The target was large ribosomal subunit protein uL22 from Candidatus Woykebacteria.

Target sequence: MEIVSSNKYIRISPRKVRLLSKKLENLPVGVAVTTLRFMPQKAAIPLIKVIKAATSDAEHNFKRDSQKLVIKKIEVNEGPTLKRSIPRSRGMSHPILKRTTHIKVTLTD

Starting nanobody, numbered sequentially along the chain: QVQLVESGGGLVQAEGSLRLSCLVSGDIPKGYIMGWYRQAPGKQREFVARILLFDIRDYADSVRGRFTISKDNSKKTLYLQMGSLQPEDTAVYYCRLESPNTYWGQGTQVTVSS

In silico complex, binder last:
């Protein structure tokens, strides 16, 4: 059985997320989350979030045993670029482009 | 099933050194956390050191700087190099593997005399 969860509009580059996510495939959810908590990379935070969301979904909505869940895959795609403006000198707005990343995790048992 | 066998314990004088080994056998899961715990007489088992995924190492404050955890994947062996040993380090040392089930070894006695 596969359980899917997504975390969208993450303000971390897709490359930085993929560096971590590649290492997590085919690992048990529990040891992956425990390890991610000790990692200094900012990308660990959204990965923990999406994995825990999928785990909770599996337990509560599909009655699966979280101890048997494995990360089948993590798909990391570039999301939309968000445009923001901030005031700058002489009344001119300066646009700031905010890259976003979408993470989709698939768990299996 | 996973089996863990500790070795390397013994009697050593204060300020001495010992190296513990833990041989892992059986159906070793993909992705696991390994570590060392210890239990002194009349006390609860306490965390000593562990290697998380990706070679991330975590130590209890009481041993940080004195103990070094390492592993050799080719030999399926976890090590604990213990230096600057004190009588307070006297305990049975247990190897632990987690993924997702928890496995313990039988323990090896370490005794540090003053």
């Amino acid at each position: 059985m596969e359980i899917v969860s997504s975390n969208k509009y993450i303000r971390i580059s897709p490359r930085k997320v993929r560096l971590l996510s590649k290492k997590l495939e085919n690992l048990p959810v529990g040891v992956a989350v425990t390890t991610l908590r000790f990692m200094p990379q900012k990308a660990a935070i959204p990965l923990i979030k999406v994995i825990k969301a999928a785990t909770s979904d599996a337990e509560h909505n599909f009655k699966r045993d979280s101890q048997k869940l494995v990360i089948k895959k993590i798909e990391v795609n570039e999301g939309p670029t968000l445009k923001r403006s901030i005031p700058r000198s002489r009344g001119m707005s300066h646009p700031i482009l905010k890259r976003t990343t979408h993470i989709k995790v698939t768990l299996t048992d | 099933q996973v089996q863990l066998v500790e070795s390397g314990g013994g009697l050593v004088q204060a300020e001495g050194s010992l190296r513990l080994s833990c041989l892992v056998s059986g159906d070793i899961p993909k992705g696991y956390i390994m570590g060392w715990y210890r239990q002194a007489p009349g006390k609860q088992r306490e965390f000593v050191a562990r290697i998380l995924l990706f070679d991330i190492r975590d130590y209890a404050d009481s041993v940080r700087g004195r103990f070094t955890i390492s592993k050799d994947n080719s030999k399926k062996t976890l090590y604990l190099q213990m230096g600057s040993l004190q009588p307070e380090d006297t305990a049975v040392y247990y190897c632990r593997l987690e993924s997702p089930n928890t496995y313990w070894g039988q323990g090896t006695q370490v005794t540090v005399s003053s």

All structures and outcomes described here were computed, and none was tested by experiment.

With K30R and L52Y included, the first mutant was predicted to bind far more weakly than the parent sequence and was discarded. The binder's K30, in CDR1, had only grazed target N26 and P28, whereas its L52, in CDR2, had packed against target T35 and F38. The mutant could not be placed reliably on the target. A tyrosine ring may have been too bulky for the leucine's space, although the effects of the two edits could not be separated.

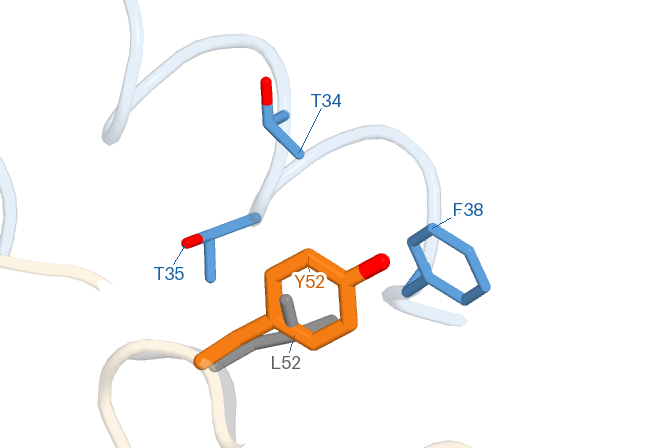
L52Y is shown beside target T34, T35 and F38, with the old side chain in gray, the new one in orange and target residues in blue. Each close-up shows one of several predicted models, with close polar atoms joined by dashes; the description keeps to bonds found in a majority of the models.

Predicted affinity following K30A and L52Y turned out much lower, again without a dependable binding geometry. The loss was similar whether binder position 30 held a long, charged side chain or a methyl group. Suspicion therefore fell on the shared L52Y, and the parent sequence was kept.

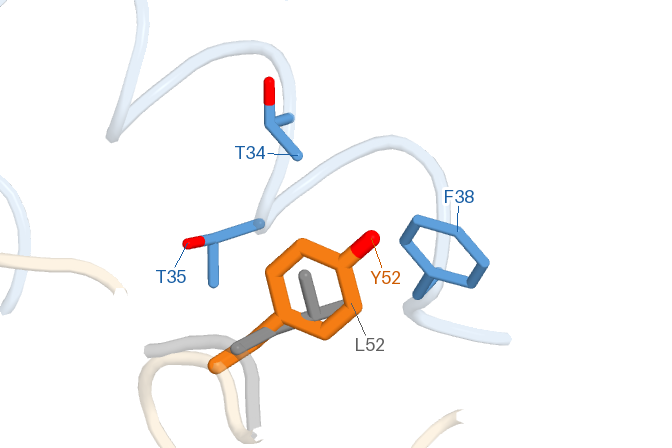
L52Y, from the mutant that also carried K30A, is shown with target T34, T35 and F38.

The L53M edit boosted predicted affinity for the target. In CDR2, L53 had packed against target V31 and T35, with its backbone hydrogen-bonded to T35. Methionine preserved these interactions and also reached target L27, while the binder's P100 shifted its contact from target Q67 to P28. The longer, unbranched side chain probably covered this largely nonpolar patch more fully. This mutant became the parent sequence.

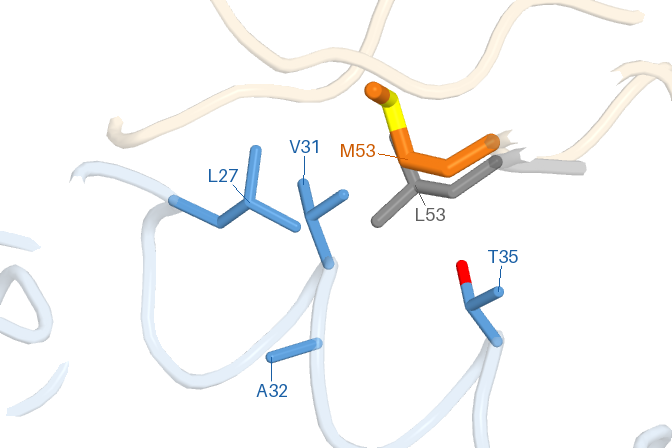
L53M is shown among target L27, V31, A32 and T35.

With K30R applied alone, modelled binding was maintained. The lysine had brushed target N26, and the arginine made no lasting contact. Exchanging positive side chains at the rim evidently mattered little, which further implicated L52Y in the earlier losses. The edit was not retained.

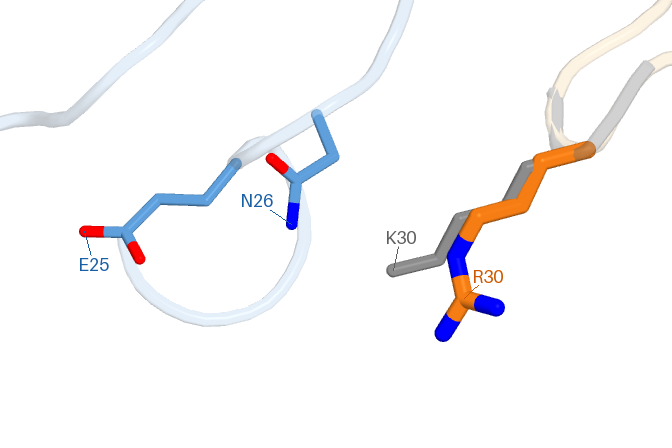
K30R is shown near target E25 and N26.

The mutant carrying R57K was expected to track the parent sequence closely. Although this position lay in CDR2, neither arginine nor lysine touched the target consistently there. The edit conserved the charge, left the interface as it was and was not adopted.

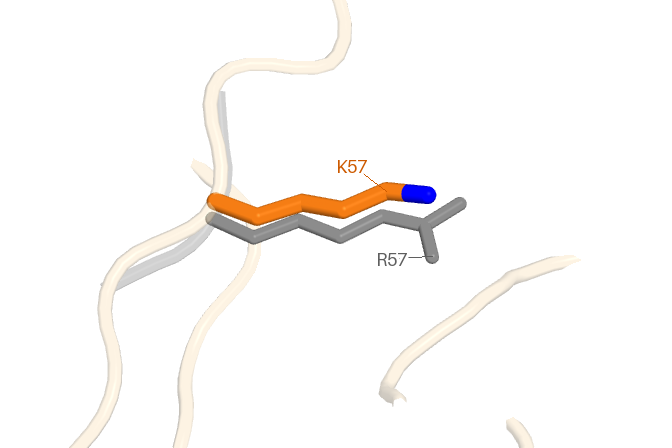
R57K is shown with no target residue close enough to be drawn.

Computed affinity following M53W and I56F fell sharply. The binder's M53 had lain against target L27, V31 and T35, and its I56 against target F38. With rigid aromatic rings at both CDR2 positions, no credible complex emerged. Crowding was a plausible cause, though either edit could have been responsible, and both were dropped.

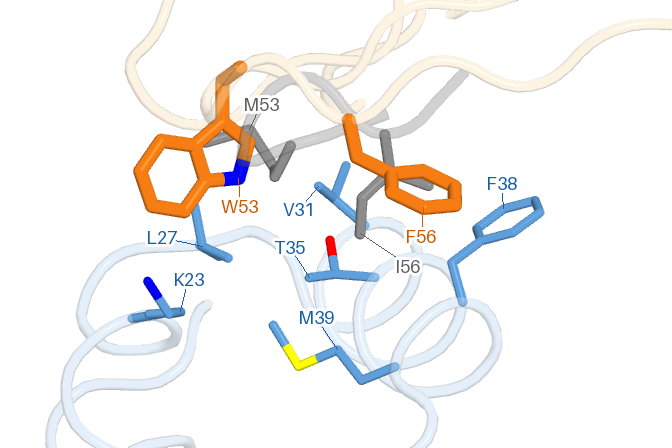
M53W and I56F are shown with target K23, L27, V31, T35, F38 and M39.

The R50A edit severely compromised predicted affinity and was rejected. R50, at the start of CDR2, had packed against target F38, and alanine was too short to do so. A new contact between the binder's L52 and target T34 did not compensate. Arginine can lie favorably against an aromatic ring, but so large a loss might also have reflected a role in supporting the neighboring binder residues.

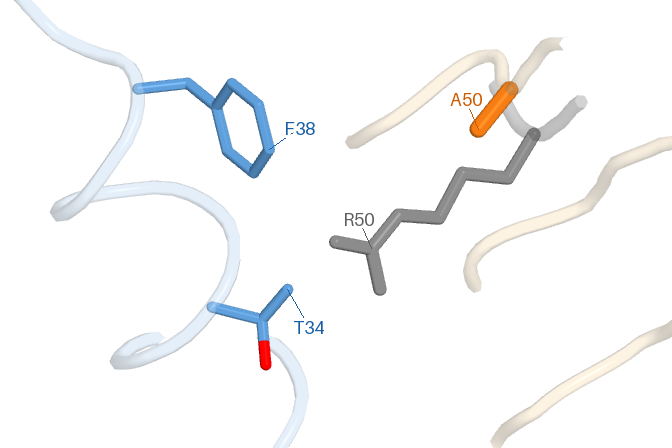
R50A is shown with target T34 and F38.

With Y32R applied, binding was predicted to stay about the same. Tyrosine and arginine at this CDR1 position each made only glancing contact with target V31. The binder's R50 also lost its contact with target F38 at no evident cost, so that contact alone was unlikely to explain the R50A result. The parent sequence was unchanged.

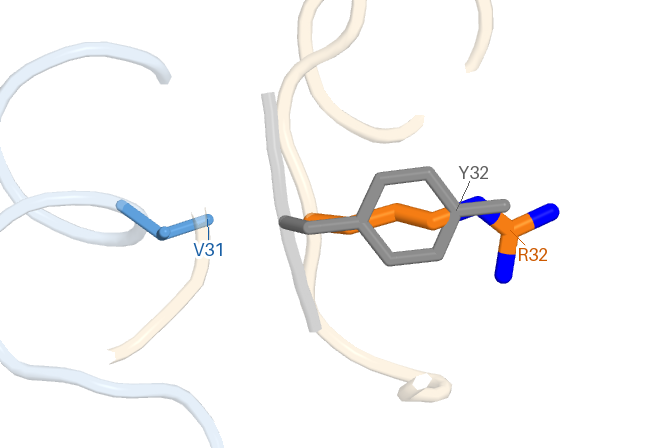
Y32R is shown beside target V31.

With S99Y included, the binder was expected to underperform the parent sequence. The small serine in CDR3 had just reached target P28 and V31. Tyrosine packed against both and against target G30, but the binder's P100 lost its hold on P28. The ring seemed to have gained contact at its neighbor's expense, illustrating that more packing by one residue need not make a better interface. The edit was discarded.

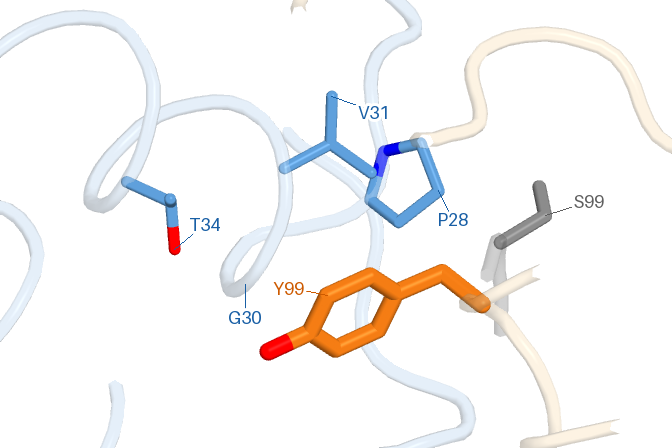
S99Y is shown with target P28, G30, V31 and T34.

Predicted affinity following G31D and R50G turned out far lower, and the mutant had no well-defined position on the target. The binder's G31, in CDR1, had lain lightly against target L27, P28 and V31, a nonpolar surface ill suited to a carboxylate. However, removing the R50 side chain had already been very costly on its own, so the harm could not be assigned to G31D. Neither edit was kept.

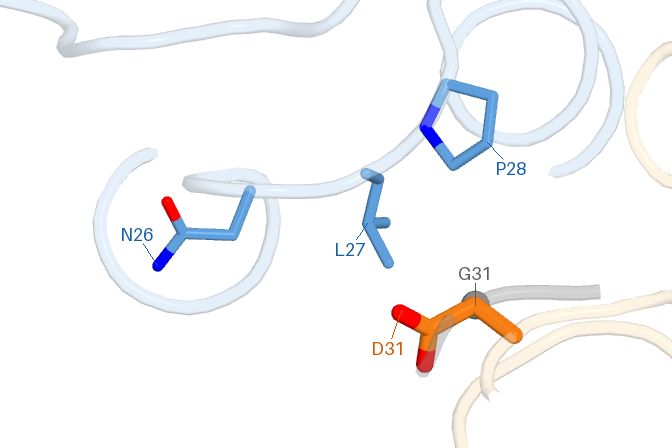
G31D is shown near target N26, L27 and P28.

Together, M34I and F54Y raised predicted affinity. Binder position 34, in CDR1, made no regular target contact as either residue, so any effect there was presumably indirect. In CDR2, F54 had packed against target K23, T35 and M39. Tyrosine kept the packing on K23 and M39, gave up T35 and formed a hydrogen bond to the K23 backbone, while the binder's R50 lost contact with target F38. The new bond was a possible source of the gain, but the edits had been made together. Both entered the parent sequence.

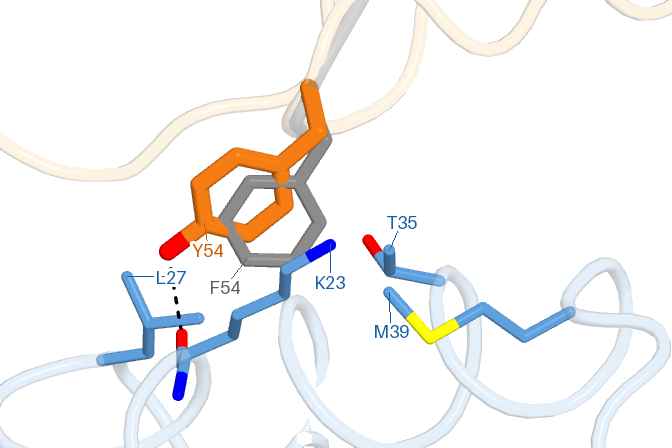
F54Y is shown with target K23, L27, T35 and M39.

With I33Q applied, modelled binding was greatly reduced, and no reliable complex was obtained. In CDR1, I33 had packed against target V31 and T34. Its branched hydrocarbon side chain suited the methyl groups of those helical residues, whereas a glutamine amide would probably have been buried without adequate hydrogen-bonding partners. Isoleucine was retained.

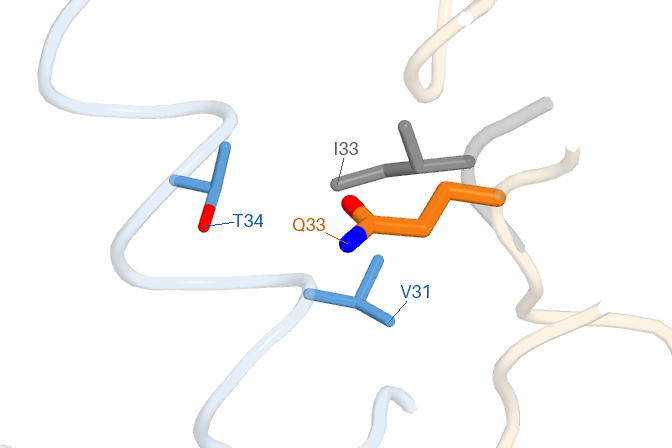
I33Q is shown beside target V31 and T34.

The mutant bearing S99R was predicted to fall far short of the parent sequence and was set aside. Serine had sat at the edge of target P28 and V31, but with arginine the binder's placement became uncertain. Since both an aromatic and a charged replacement had fared poorly, the position appeared to have little room for a large side chain.

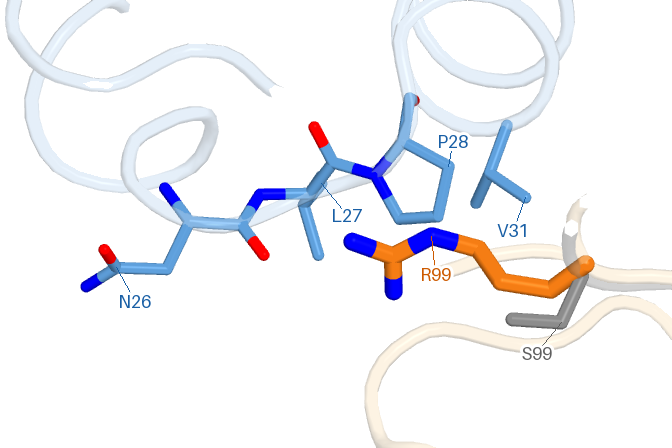
S99R, overlaid on the parent sequence's pose, is shown with target N26, L27, P28 and V31.

Computed affinity following P100T turned out much higher. The CDR3 proline had packed against target P28. Threonine kept that contact, added packing against target K68 and formed a backbone hydrogen bond to it. Further along the loop, the binder's N101 gained a hydrogen bond to target K68, and its T102 one to target Q67. Proline restricts the backbone and lacks an amide hydrogen, so replacing it may have let CDR3 settle against this polar patch. The mutant became the new parent sequence.

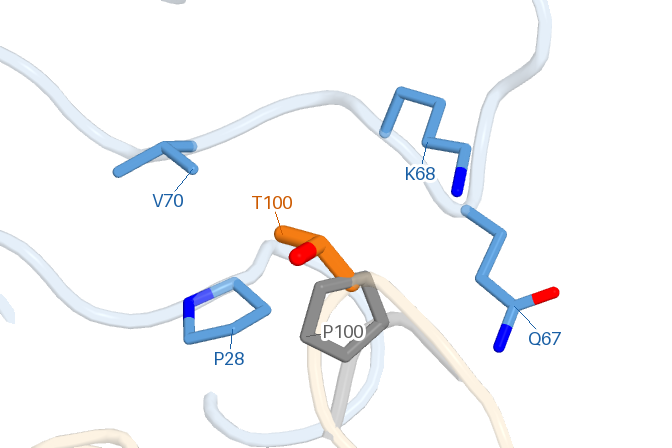
P100T is shown with target P28, Q67, K68 and V70.

The combination of Y32V and L52N badly compromised predicted affinity, leaving no trustworthy binding geometry. The binder's Y32 had only skimmed target V31, while its L52 had packed against target T34 and F38. Putting a polar asparagine against those methyl and aromatic groups was a likely liability, but shortening residue 32 could also have contributed. Both edits were rejected.

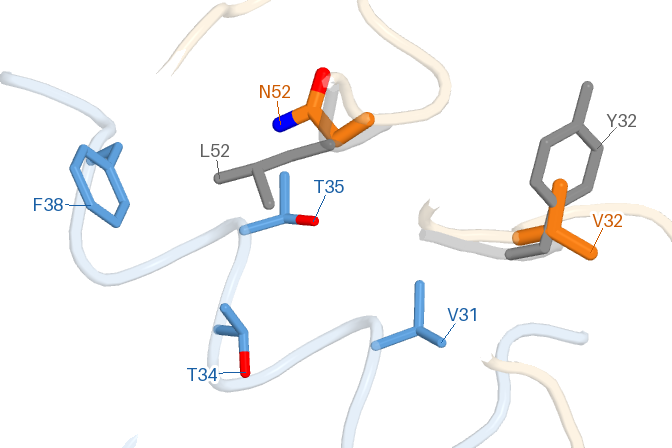
L52N and Y32V, overlaid on the parent sequence's pose, are shown with target V31, T34, T35 and F38.

With N101R applied, predicted binding was essentially maintained. The CDR3 asparagine had been hydrogen-bonded to target K68, whereas arginine merely brushed target Q67, and the backbone bond from the binder's T100 to K68 disappeared as well. Hydrogen bonding to K68 thus seemed dispensable, and the benefit of P100T may have owed more to packing, loop shape or the bond to Q67. The edit was not carried forward.

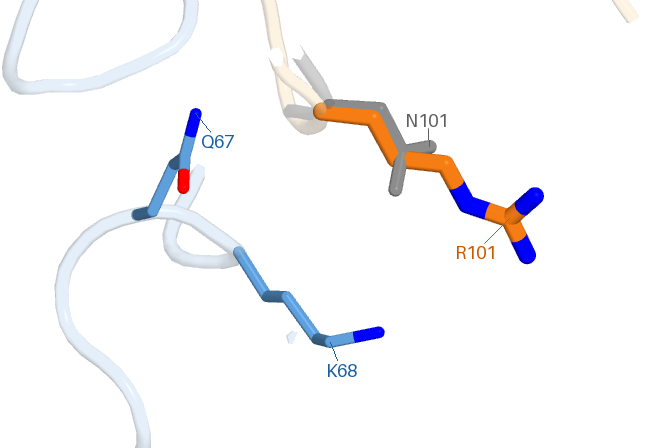
N101R is shown near target Q67 and K68.

With I33Q and L52W included, the binder was expected to perform far below the parent sequence. Its I33 and L52 had together covered target V31, T34 and F38, and the mutant found no convincing position on that helix. I33Q alone had already produced such a loss, so little could be concluded about tryptophan at position 52. The parent sequence stood.

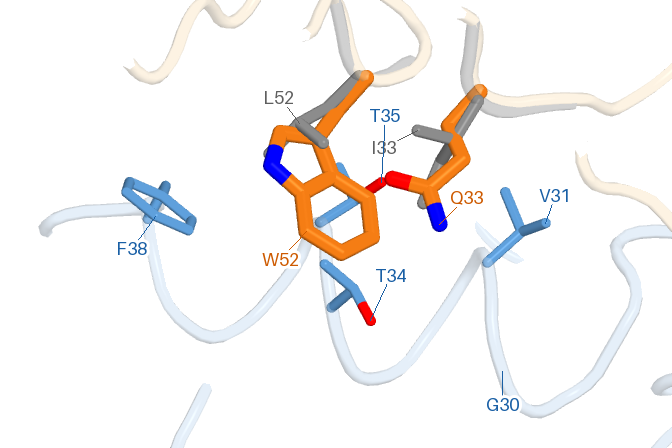
L52W and I33Q, overlaid on the parent sequence's pose, are shown with target G30, V31, T34, T35 and F38.

Predicted affinity following Y32S turned out lower, and the edit was discarded. Serine touched target V31 as lightly as tyrosine had, so the contacts did not explain the decline. Because arginine had been tolerated at this binder position, a large side chain may have helped to hold CDR1 in shape.

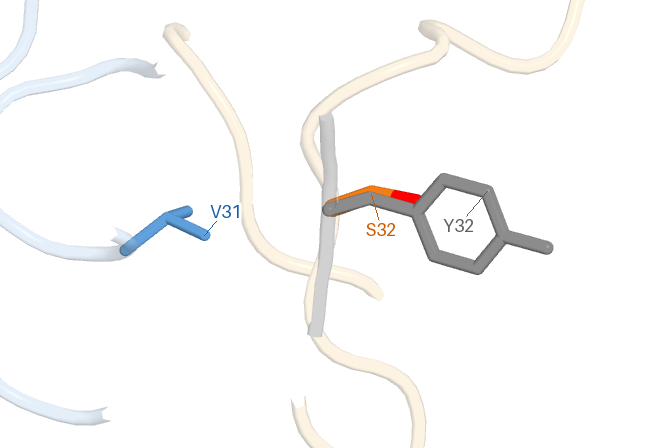
Y32S is shown beside target V31.

The Y54F edit spared predicted affinity for the target. Removing the hydroxyl eliminated the hydrogen bond to the backbone of target K23, but the ring still packed against K23 and M39 and regained target T35. The binder's I56 lost contact with target M39. In this background the hydrogen bond offered no clear net advantage, which suggested that M34I might have contributed to the earlier joint gain, although it was never tested alone. Tyrosine stayed in the parent sequence.

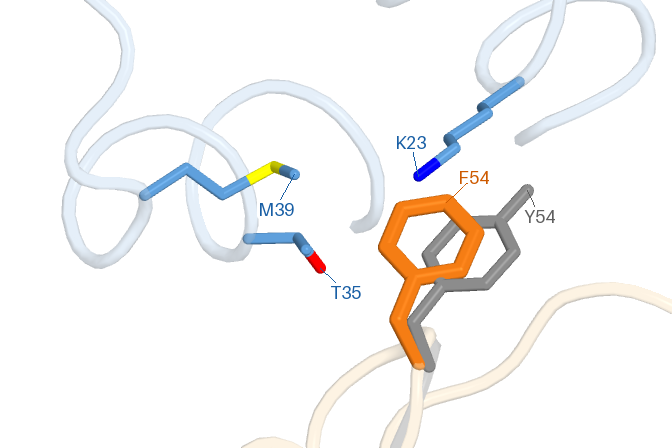
Y54F is shown with target K23, T35 and M39.

The best design overall carried M34I, L53M, F54Y and P100T. It had a confidently modelled interface and was predicted to bind far better than the starting nanobody.

Final sequence: QVQLVESGGGLVQAEGSLRLSCLVSGDIPKGYIIGWYRQAPGKQREFVARILMYDIRDYADSVRGRFTISKDNSKKTLYLQMGSLQPEDTAVYYCRLESTNTYWGQGTQVTVSS

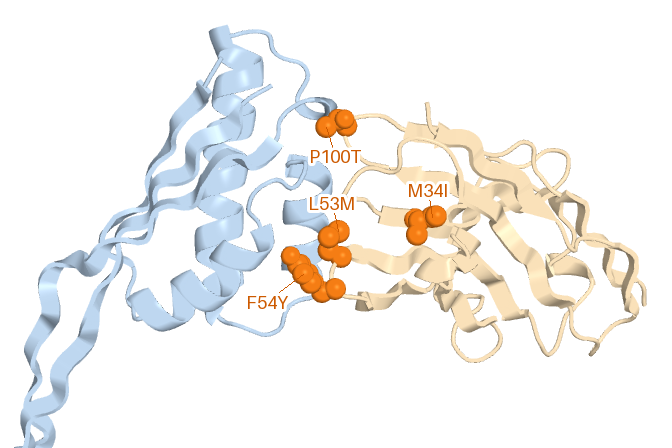
The whole final complex is shown with the target in pale blue, the binder in pale orange and the side chains that differ from the start as orange spheres.

The predictions favored a binder that covered the target's helical surface at V31, T34, T35 and F38 with nonpolar side chains of moderate size. These were isoleucine at binder position 33, leucine at 52 and methionine at 53, the last also reaching target L27. Beside them, the binder's I56 and D58 lay against target F38, and either tyrosine or phenylalanine at 54 suited target K23 and M39. In CDR3, threonine was strongly preferred to proline at 100, where it packed against target P28 and K68 and accompanied a hydrogen bond from the binder's T102 to target Q67.

The predictions also favored keeping arginine at binder position 50, a large side chain at 32 and a small one at 99, whereas positions 30, 57 and 101 tolerated the single edits tried. The clearest things to avoid were polar glutamine at 33, bulk at 99 and removal of the R50 side chain. Replacing L52, or placing aromatic rings at 53 and 56, was also disfavored, although that evidence came only from mutants with paired edits.